# Shaping an antibody against an Impact N-terminal domain

This site asked an antibody to cope with several kinds of chemistry at once: exposed β-strands with backbone groups available for hydrogen bonding, a partly nonpolar helical face, and a scattering of positive and negative charges. The target was an Impact N-terminal domain-containing protein from Candidatus Kaiserbacteria, possibly a single domain of it. All the structures and binding effects described here came from calculation rather than experiment.

Target sequence: MLEDRGSRYAVTIAHVAGKEDLLHVLSKLQSDDYFKTADHNSWAMIVVHDGVRYEFSNDDGETGAGKVILREMQKADITNAVSVVTRHFGGIKLERDRYAHIQTATRGALQKAREHHAE

Starting antibody Fv: VH: EVQLVQSGAEVKKPGDSLKISCKGSGYTFTNYFIGWVRQKPGKGLEWMGIILPYNNFTRYSPSSLGQVSISVDKSISTAYLQWSSLKASDTAMYYCARALGSIDRYRGGYLLAYWGQGTLVTVSS VL: QSVLTQPPSVSAAPGQKVTISCSGSNSNIRWSNVSWYQQLPETAPKLLIYENNERPSGIPDRFSGSKSGTSATLGITGLQTGDEADYYCGTEDLKQDRYVFGTGTKVTVL

The two are predicted to dock like this:
Amino acid sequence: MLEDRGSRYAVTIAHVAGKEDLLHVLSKLQSDDYFKTADHNSWAMIVVHDGVRYEFSNDDGETGAGKVILREMQKADITNAVSVVTRHFGGIKLERDRYAHIQTATRGALQKAREHHAE
Amino acid sequence: EVQLVQSGAEVKKPGDSLKISCKGSGYTFTNYFIGWVRQKPGKGLEWMGIILPYNNFTRYSPSSLGQVSISVDKSISTAYLQWSSLKASDTAMYYCARALGSIDRYRGGYLLAYWGQGTLVTVSS
Amino acid sequence: QSVLTQPPSVSAAPGQKVTISCSGSNSNIRWSNVSWYQQLPETAPKLLIYENNERPSGIPDRFSGSKSGTSATLGITGLQTGDEADYYCGTEDLKQDRYVFGTGTKVTVL
Repeated sequence: MLEDRGSRYAVTIAHVAGKEDLLHVLSKLQSDDYFKTADHNSWAMIVVHDGVRYEFSNDDGETGAGKVILREMQKADITNAVSVVTRHFGGIKLERDRYAHIQTATRGALQKAREHHAE
Repeated sequence: EVQLVQSGAEVKKPGDSLKISCKGSGYTFTNYFIGWVRQKPGKGLEWMGIILPYNNFTRYSPSSLGQVSISVDKSISTAYLQWSSLKASDTAMYYCARALGSIDRYRGGYLLAYWGQGTLVTVSS
Repeated sequence: QSVLTQPPSVSAAPGQKVTISCSGSNSNIRWSNVSWYQQLPETAPKLLIYENNERPSGIPDRFSGSKSGTSATLGITGLQTGDEADYYCGTEDLKQDRYVFGTGTKVTVL
């Protein structure tokens, strides 16, 4: 979790093989009070199936957030996963810092996920 | 220039078979989804299904599943929509359309950006 | 079955602004990207807006898109007689794993 001026950022990374798995992840998040009460649950997904690469993202009201998350997943070479960045607004606008926080939180979570996979 | 050129208008009777075509040019045919959209007289747009020529991945709408067949011939960069037995309710304008982005780029396959001119199919007794 | 609801029609005088709403659900508008299509009389649809608010090359900036929650909006400023057309929203539906168009809105220029 990352926090600035009362805003909180959390990253959830889950394995997905396709859109059905993505829907399960998003629906499960929507049923949980933490994610349900969040201002944004932005996400990106990369799936490789039969040699075909699918990349998808959604801002969920945080304009540009999905592309930032996707870019971090591309850099980390993480596939068959969805990364969800959850933000609870702290009442103070972050403006230019919000993308840096999304980037930092996502990068940290992907690094941790890669370390577990390599073990 | 991306172009999708569809076959000409058809006048058919209930029970007839029909295969209409959509020839793509100006891009790498195998790398983009091709979708089919119908528009019945005076009605809105209805997504029928989509195919990826690369691996023949196909997805149908519930109303199209089992009613039509979507296929491709990669050697001539052509997609097809085919009925084994037409019904009067199949009277519509049929559009093919190509996805905005290729399969190796962001924003996946179902968004339809480049449209053919349409094929009018009239089925009457 | 369409799950994206639009008003049947809107109208305004030349130079005015119109907005067209598109109402959906979590599995489409909230969690997927919204596109808008223009269909001029007797023509194929044309992509106006993708990724909620992006314009393809050649689309003037008087066309704009936005989305909030499960609702999306197309805005047309500086309305011209050539904008008289049917407009459709569209999005993927993750639950049904298919593409869905809205019910369509006829724009009339008074």

Residues are numbered sequentially along each chain, without an antibody numbering scheme. In the starting model, heavy-chain F33 lay against target Y54, while heavy-chain L52 and I103 met target V52. Light-chain W31 and L94 covered the helical face. Light-chain E51 and E54 formed salt bridges with target K67, as light-chain E92 and D97 did with target K19.

Each mutant was made from, and compared with, the baseline: the best design up to that point.

## Heavy-chain R107P

R107, in CDR-H3, only grazed target E55 and F56. With proline there, predicted binding was essentially unchanged, and the baseline stayed. P107 had no persistent target contact. Light-chain W31 gained a backbone hydrogen bond to target W43, while light-chain E92 lost its packing against target F56. The arginine apparently contributed little.

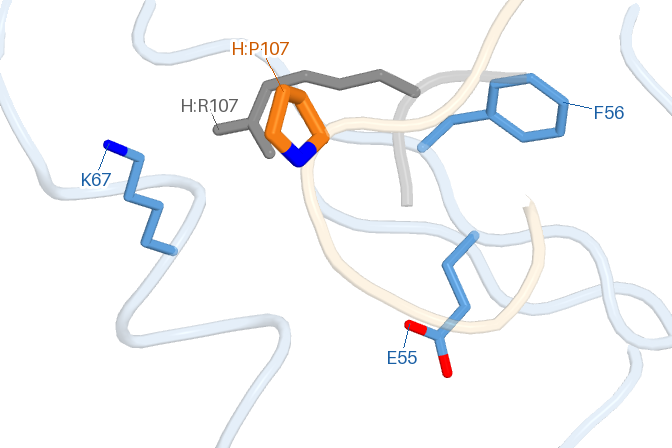
Heavy-chain R107P beside target E55, F56 and K67, with the old side chain gray, the new one orange and target residues blue. In every panel, a dashed line is a polar contact in that particular model; a bond that most other predictions lack is treated as absent in the text.

## Heavy-chain Y106D

The neighboring Y106 made only glancing contact with target E55. Aspartate was disfavored by the calculation and was not kept. The mutant gave no reliable binding pose, so its contacts could not be read, although a carboxylate near E55 would plausibly be repelled.

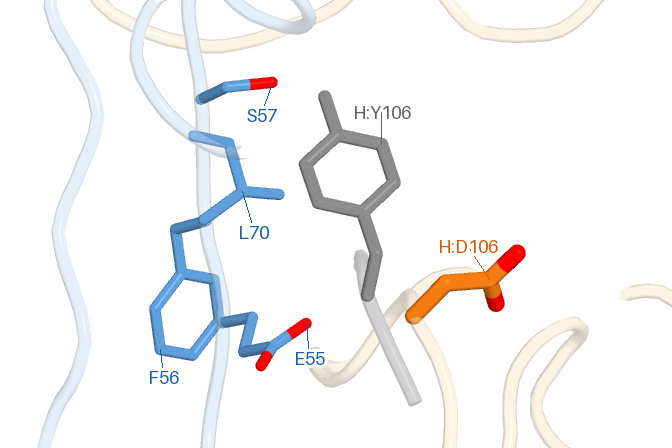
Heavy-chain Y106D with target E55, F56, S57 and L70.

## Heavy-chain D104Y

D104, also in CDR-H3, brushed target R53. Replacing it with tyrosine made predicted binding much stronger, and this mutant became the baseline.

Y104 itself still only brushed R53. The gains came next door: heavy-chain R105 now packed against target E55, and heavy-chain Y106 formed a main-chain hydrogen bond with target R53. Light-chain E92 lost its packing on target F56. The tyrosine probably acted indirectly, encouraging a loop shape that could lie along the target strand.

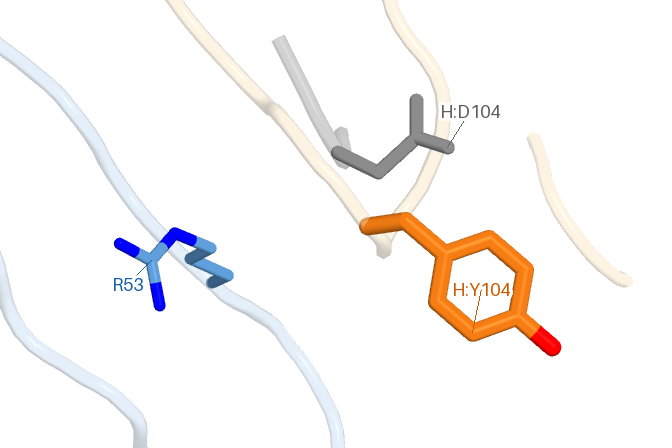
Heavy-chain D104Y beside target R53.

## Heavy-chain Y106D in the Y104 background

In this baseline, Y106 paired its backbone with those of target R53 and E55 and packed against target Y54. The modelled interface deteriorated on changing it to aspartate, and tyrosine stayed.

D106 preserved both the backbone pairing and the contact with Y54, and heavy-chain L52 gained packing on target V52. The contacts therefore did not explain the loss. A small charged group may simply be a poor substitute for a ring beside target Y54 and the acidic E55.

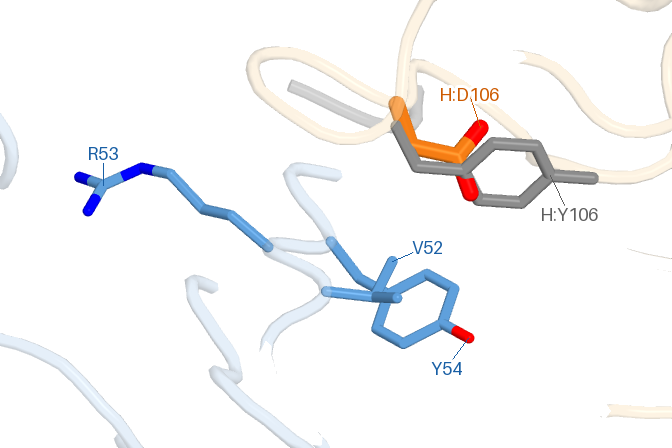
Heavy-chain Y106D with target V52, R53 and Y54.

## Light-chain E51G

E51, in CDR-L2, formed a salt bridge with target K67. Predicted binding was much weaker with glycine, so the change was dropped.

G51 had no lasting target contact, and the effects spread. Heavy-chain R105 lost its packing on target E55, heavy-chain Y106 its backbone bond to target R53, and light-chain L94 its contact with target L23. Heavy-chain L52 and Y54 gained packing on target V52. The salt bridge may have helped position the whole Fv.

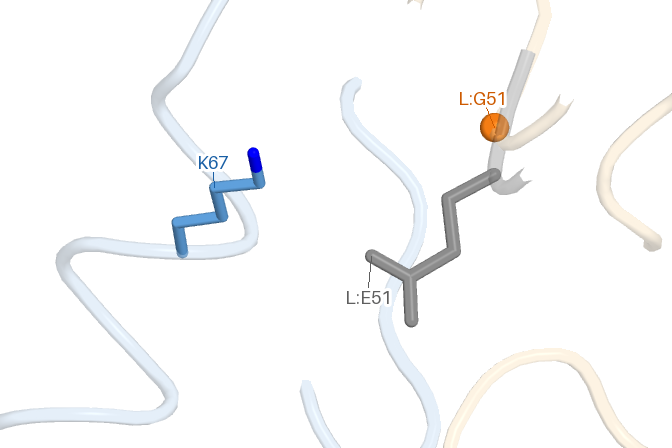
Light-chain E51G and target K67.

## Light-chain W31E

W31, in CDR-L1, rested on L26 and Q30 of the target helix. The calculation strongly disfavored glutamate, and the baseline stood. No dependable pose emerged. Trading a broad ring for a charge would presumably leave the nonpolar patch poorly covered.

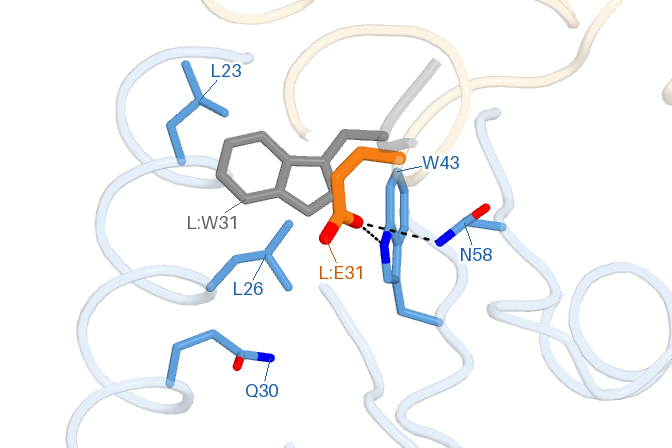
Light-chain W31E with target L23, L26, Q30, W43 and N58.

## Heavy-chain R105I

R105 both packed against target E55 and formed a salt bridge with it. The isoleucine mutant had weaker predicted binding and was set aside. I105 merely skimmed target R53 and E55, probably because it lacked the reach and positive charge that suited arginine to the glutamate.

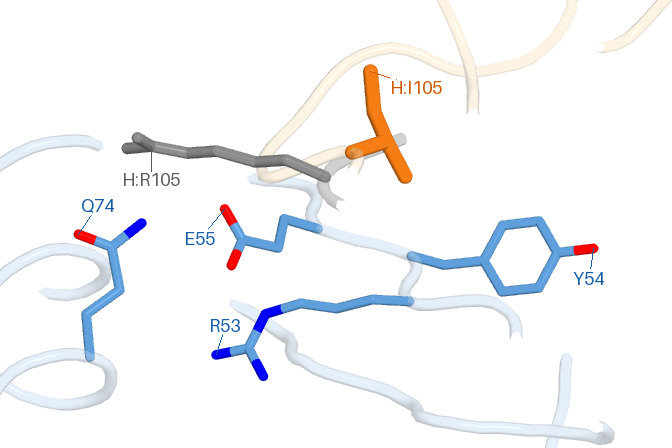
Heavy-chain R105I with target R53, Y54, E55 and Q74.

## Heavy-chain I103L

I103 packed on target V52 and made a main-chain hydrogen bond with target R53. With its isomer leucine, the modelled interface deteriorated sharply, so isoleucine was retained.

L103 kept the hydrogen bond but lost the packing, although heavy-chain L52 picked up contact with V52. Also lost were the packing of heavy-chain R105 on target E55, the bond from heavy-chain Y106 to target R53, and the contact of light-chain L94 with target L23. Isoleucine's β-branching favors an extended backbone, and may have served both the fit against V52 and the strand pairing.

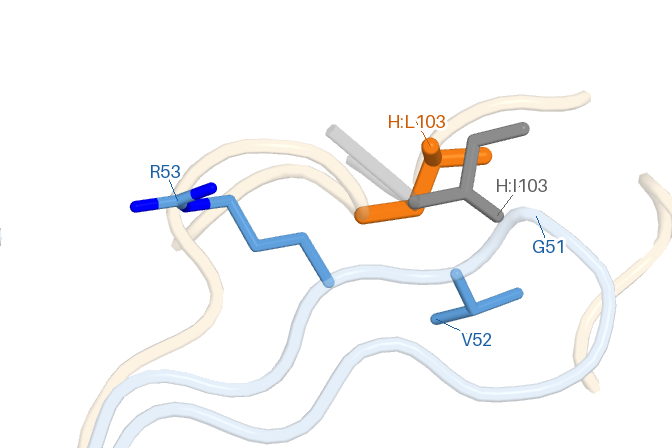
Heavy-chain I103L with target G51, V52 and R53.

## Heavy-chain Y104R

Y104 lay at the fringe of target R53. Arginine weakened predicted binding and was not carried forward. R104 touched R53 just as lightly, but the contacts that had arrived with tyrosine disappeared: heavy-chain R105 packing on target E55, and heavy-chain Y106 bonding to the R53 backbone. Since neither aspartate nor arginine supported them, a neutral ring seemed better suited to organizing this loop.

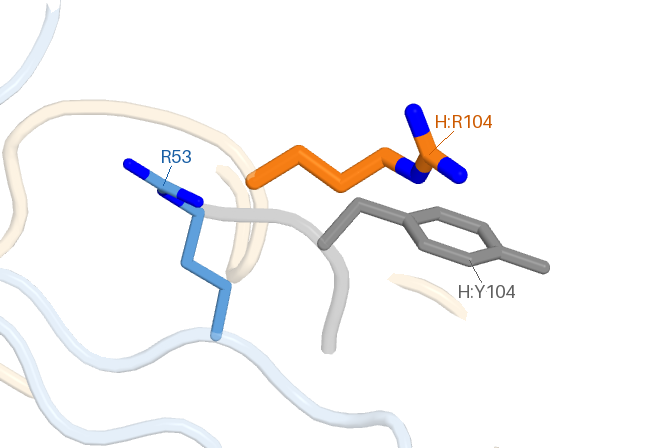
Heavy-chain Y104R beside target R53.

## Heavy-chain G108Y

G108, further along CDR-H3, made marginal contact with target F56. Tyrosine here was heavily disfavored by the calculation, and glycine stayed. Y108 found no stable partner on the target, though heavy-chain L52 gained packing on target V52. The loop may have had no room for a side chain, or needed backbone angles accessible mainly to glycine.

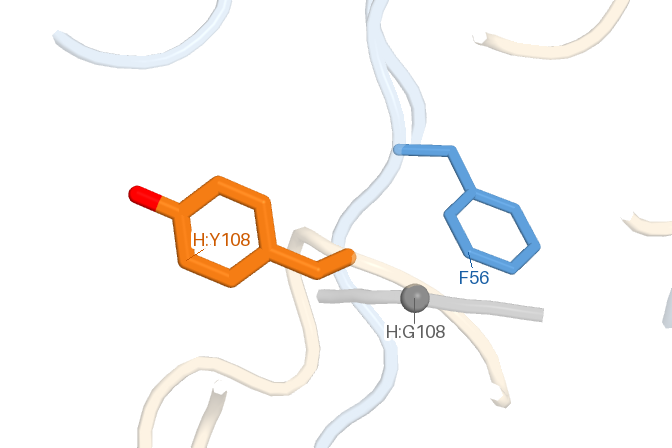
Heavy-chain G108Y beside target F56.

## Light-chain W31F

Phenylalanine replaced the tryptophan that lay on target L26 and Q30. Predicted binding became much weaker, and the change was discarded.

F31 nevertheless touched target L23, L26, S27 and Q30. Light-chain S27 gained contact with target L23, and light-chain L94 with target L22, but light-chain R30 lost its backbone hydrogen bond to target N58. The smaller ring may have shifted CDR-L1 toward the helix at the expense of that bond. Wider contact did not mean a better predicted fit.

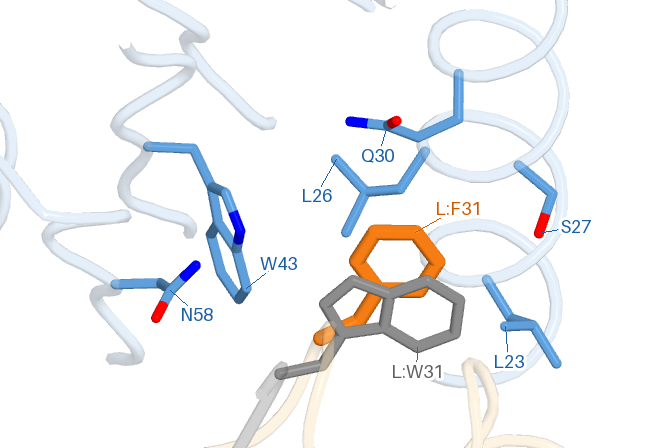
Light-chain W31F with target L23, L26, S27, Q30, W43 and N58.

## Heavy-chain A113E

A113, at the base of CDR-H3, had no regular contact with the target. Glutamate improved the modelled interface, and this mutant became the baseline. E113 made no such contact either, leaving the gain unexplained. An effect on loop conformation or overall charge was possible.

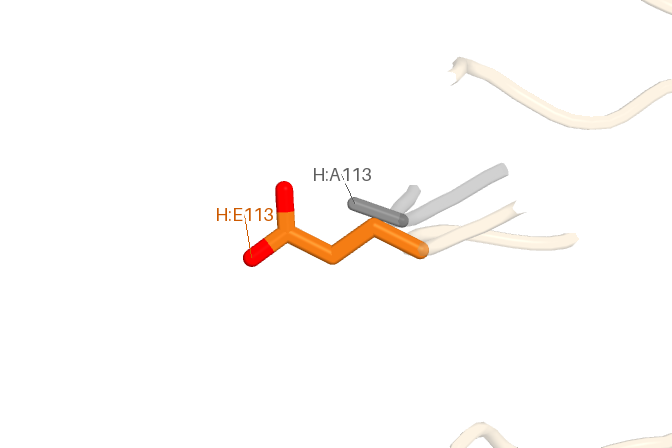
Heavy-chain A113E, with no target residue near enough to be drawn.

## Light-chain W31M

In this baseline, W31 packed on target L23, L26 and Q30 and made a backbone hydrogen bond to target N58. Methionine gave weaker predicted binding, and tryptophan remained.

M31 still reached L26 and Q30 but lost L23 and the bond to N58, while light-chain D97 stopped packing on target K19. Taken with glutamate and phenylalanine, this suggested that the indole's size and shape mattered beyond hydrophobicity or aromaticity alone.

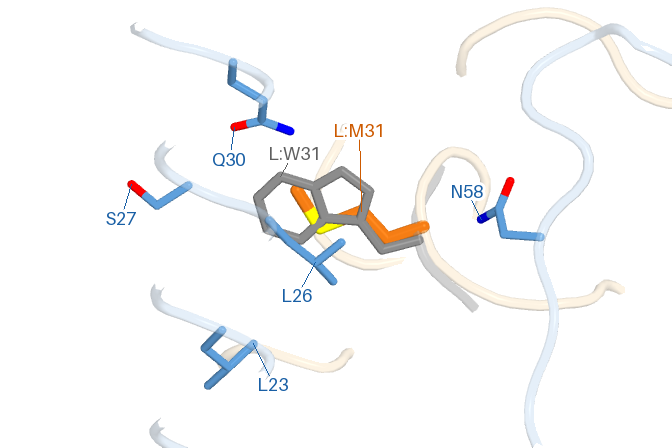
Light-chain W31M with target L23, L26, S27, Q30 and N58.

## Heavy-chain G108V

Valine was placed at the glycine that just reached target F56. The modelled interface deteriorated greatly, and the baseline was kept. No trustworthy pose was obtained. As with tyrosine, crowding or lost backbone freedom was a plausible cause.

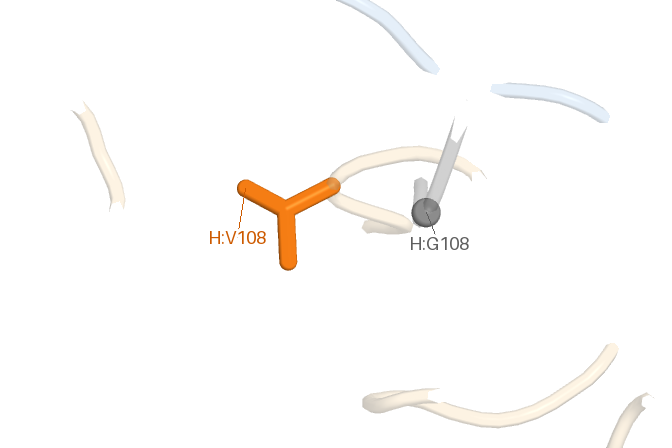
Heavy-chain G108V, with no target residue within drawing range.

## The resulting design

The best design carried heavy-chain D104Y and A113E. Its predicted binding was much stronger than that of the starting Fv, although its interface was modelled with only moderate confidence.

Final antibody Fv: VH: EVQLVQSGAEVKKPGDSLKISCKGSGYTFTNYFIGWVRQKPGKGLEWMGIILPYNNFTRYSPSSLGQVSISVDKSISTAYLQWSSLKASDTAMYYCARALGSIYRYRGGYLLEYWGQGTLVTVSS VL: QSVLTQPPSVSAAPGQKVTISCSGSNSNIRWSNVSWYQQLPETAPKLLIYENNERPSGIPDRFSGSKSGTSATLGITGLQTGDEADYYCGTEDLKQDRYVFGTGTKVTVL

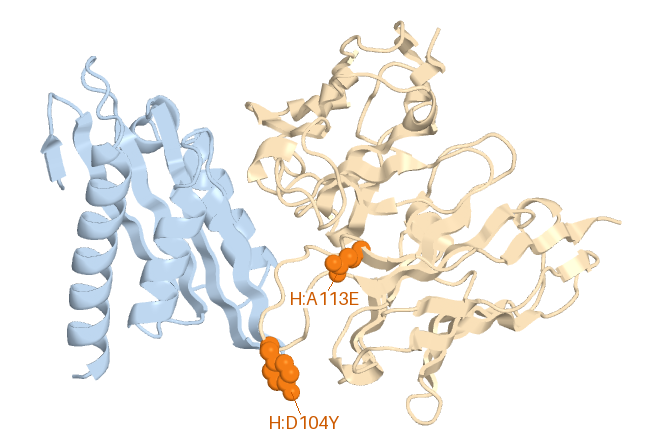
The final complex, with the target pale blue, the antibody pale orange and the changed side chains as orange spheres.

## What this target wants from a binder

The predictions favored a CDR-H3 that paired its backbone with the target strand at R53 and E55. On the heavy chain, that meant β-branched I103 against target V52, positively charged R105 against target E55, and aromatic Y106 against target Y54 and F56. Heavy-chain Y104, G108 and E113 were preferred despite little or no direct contact, whereas position 107 tolerated proline in the starting design.

On the light chain, the calculation favored tryptophan at 31 over target L23, L26 and Q30, and an acidic residue at 51 facing target K67. Other contacts in the final model were never tested by a change: light-chain E54 with target K67, light-chain E92 and D97 with target K19, light-chain L94 with target L23, light-chain R30 with target N58 and D60, and heavy-chain N55 with target D50.

The predictions argued against a charge at heavy-chain 104, aspartate at heavy-chain 106, bulk at heavy-chain 108, and removing either the heavy-chain R105 or the light-chain E51 salt bridge. Even the conservative-looking heavy-chain I103L and light-chain W31F were strongly disfavored, suggesting that this surface selects for shape as much as for chemical class.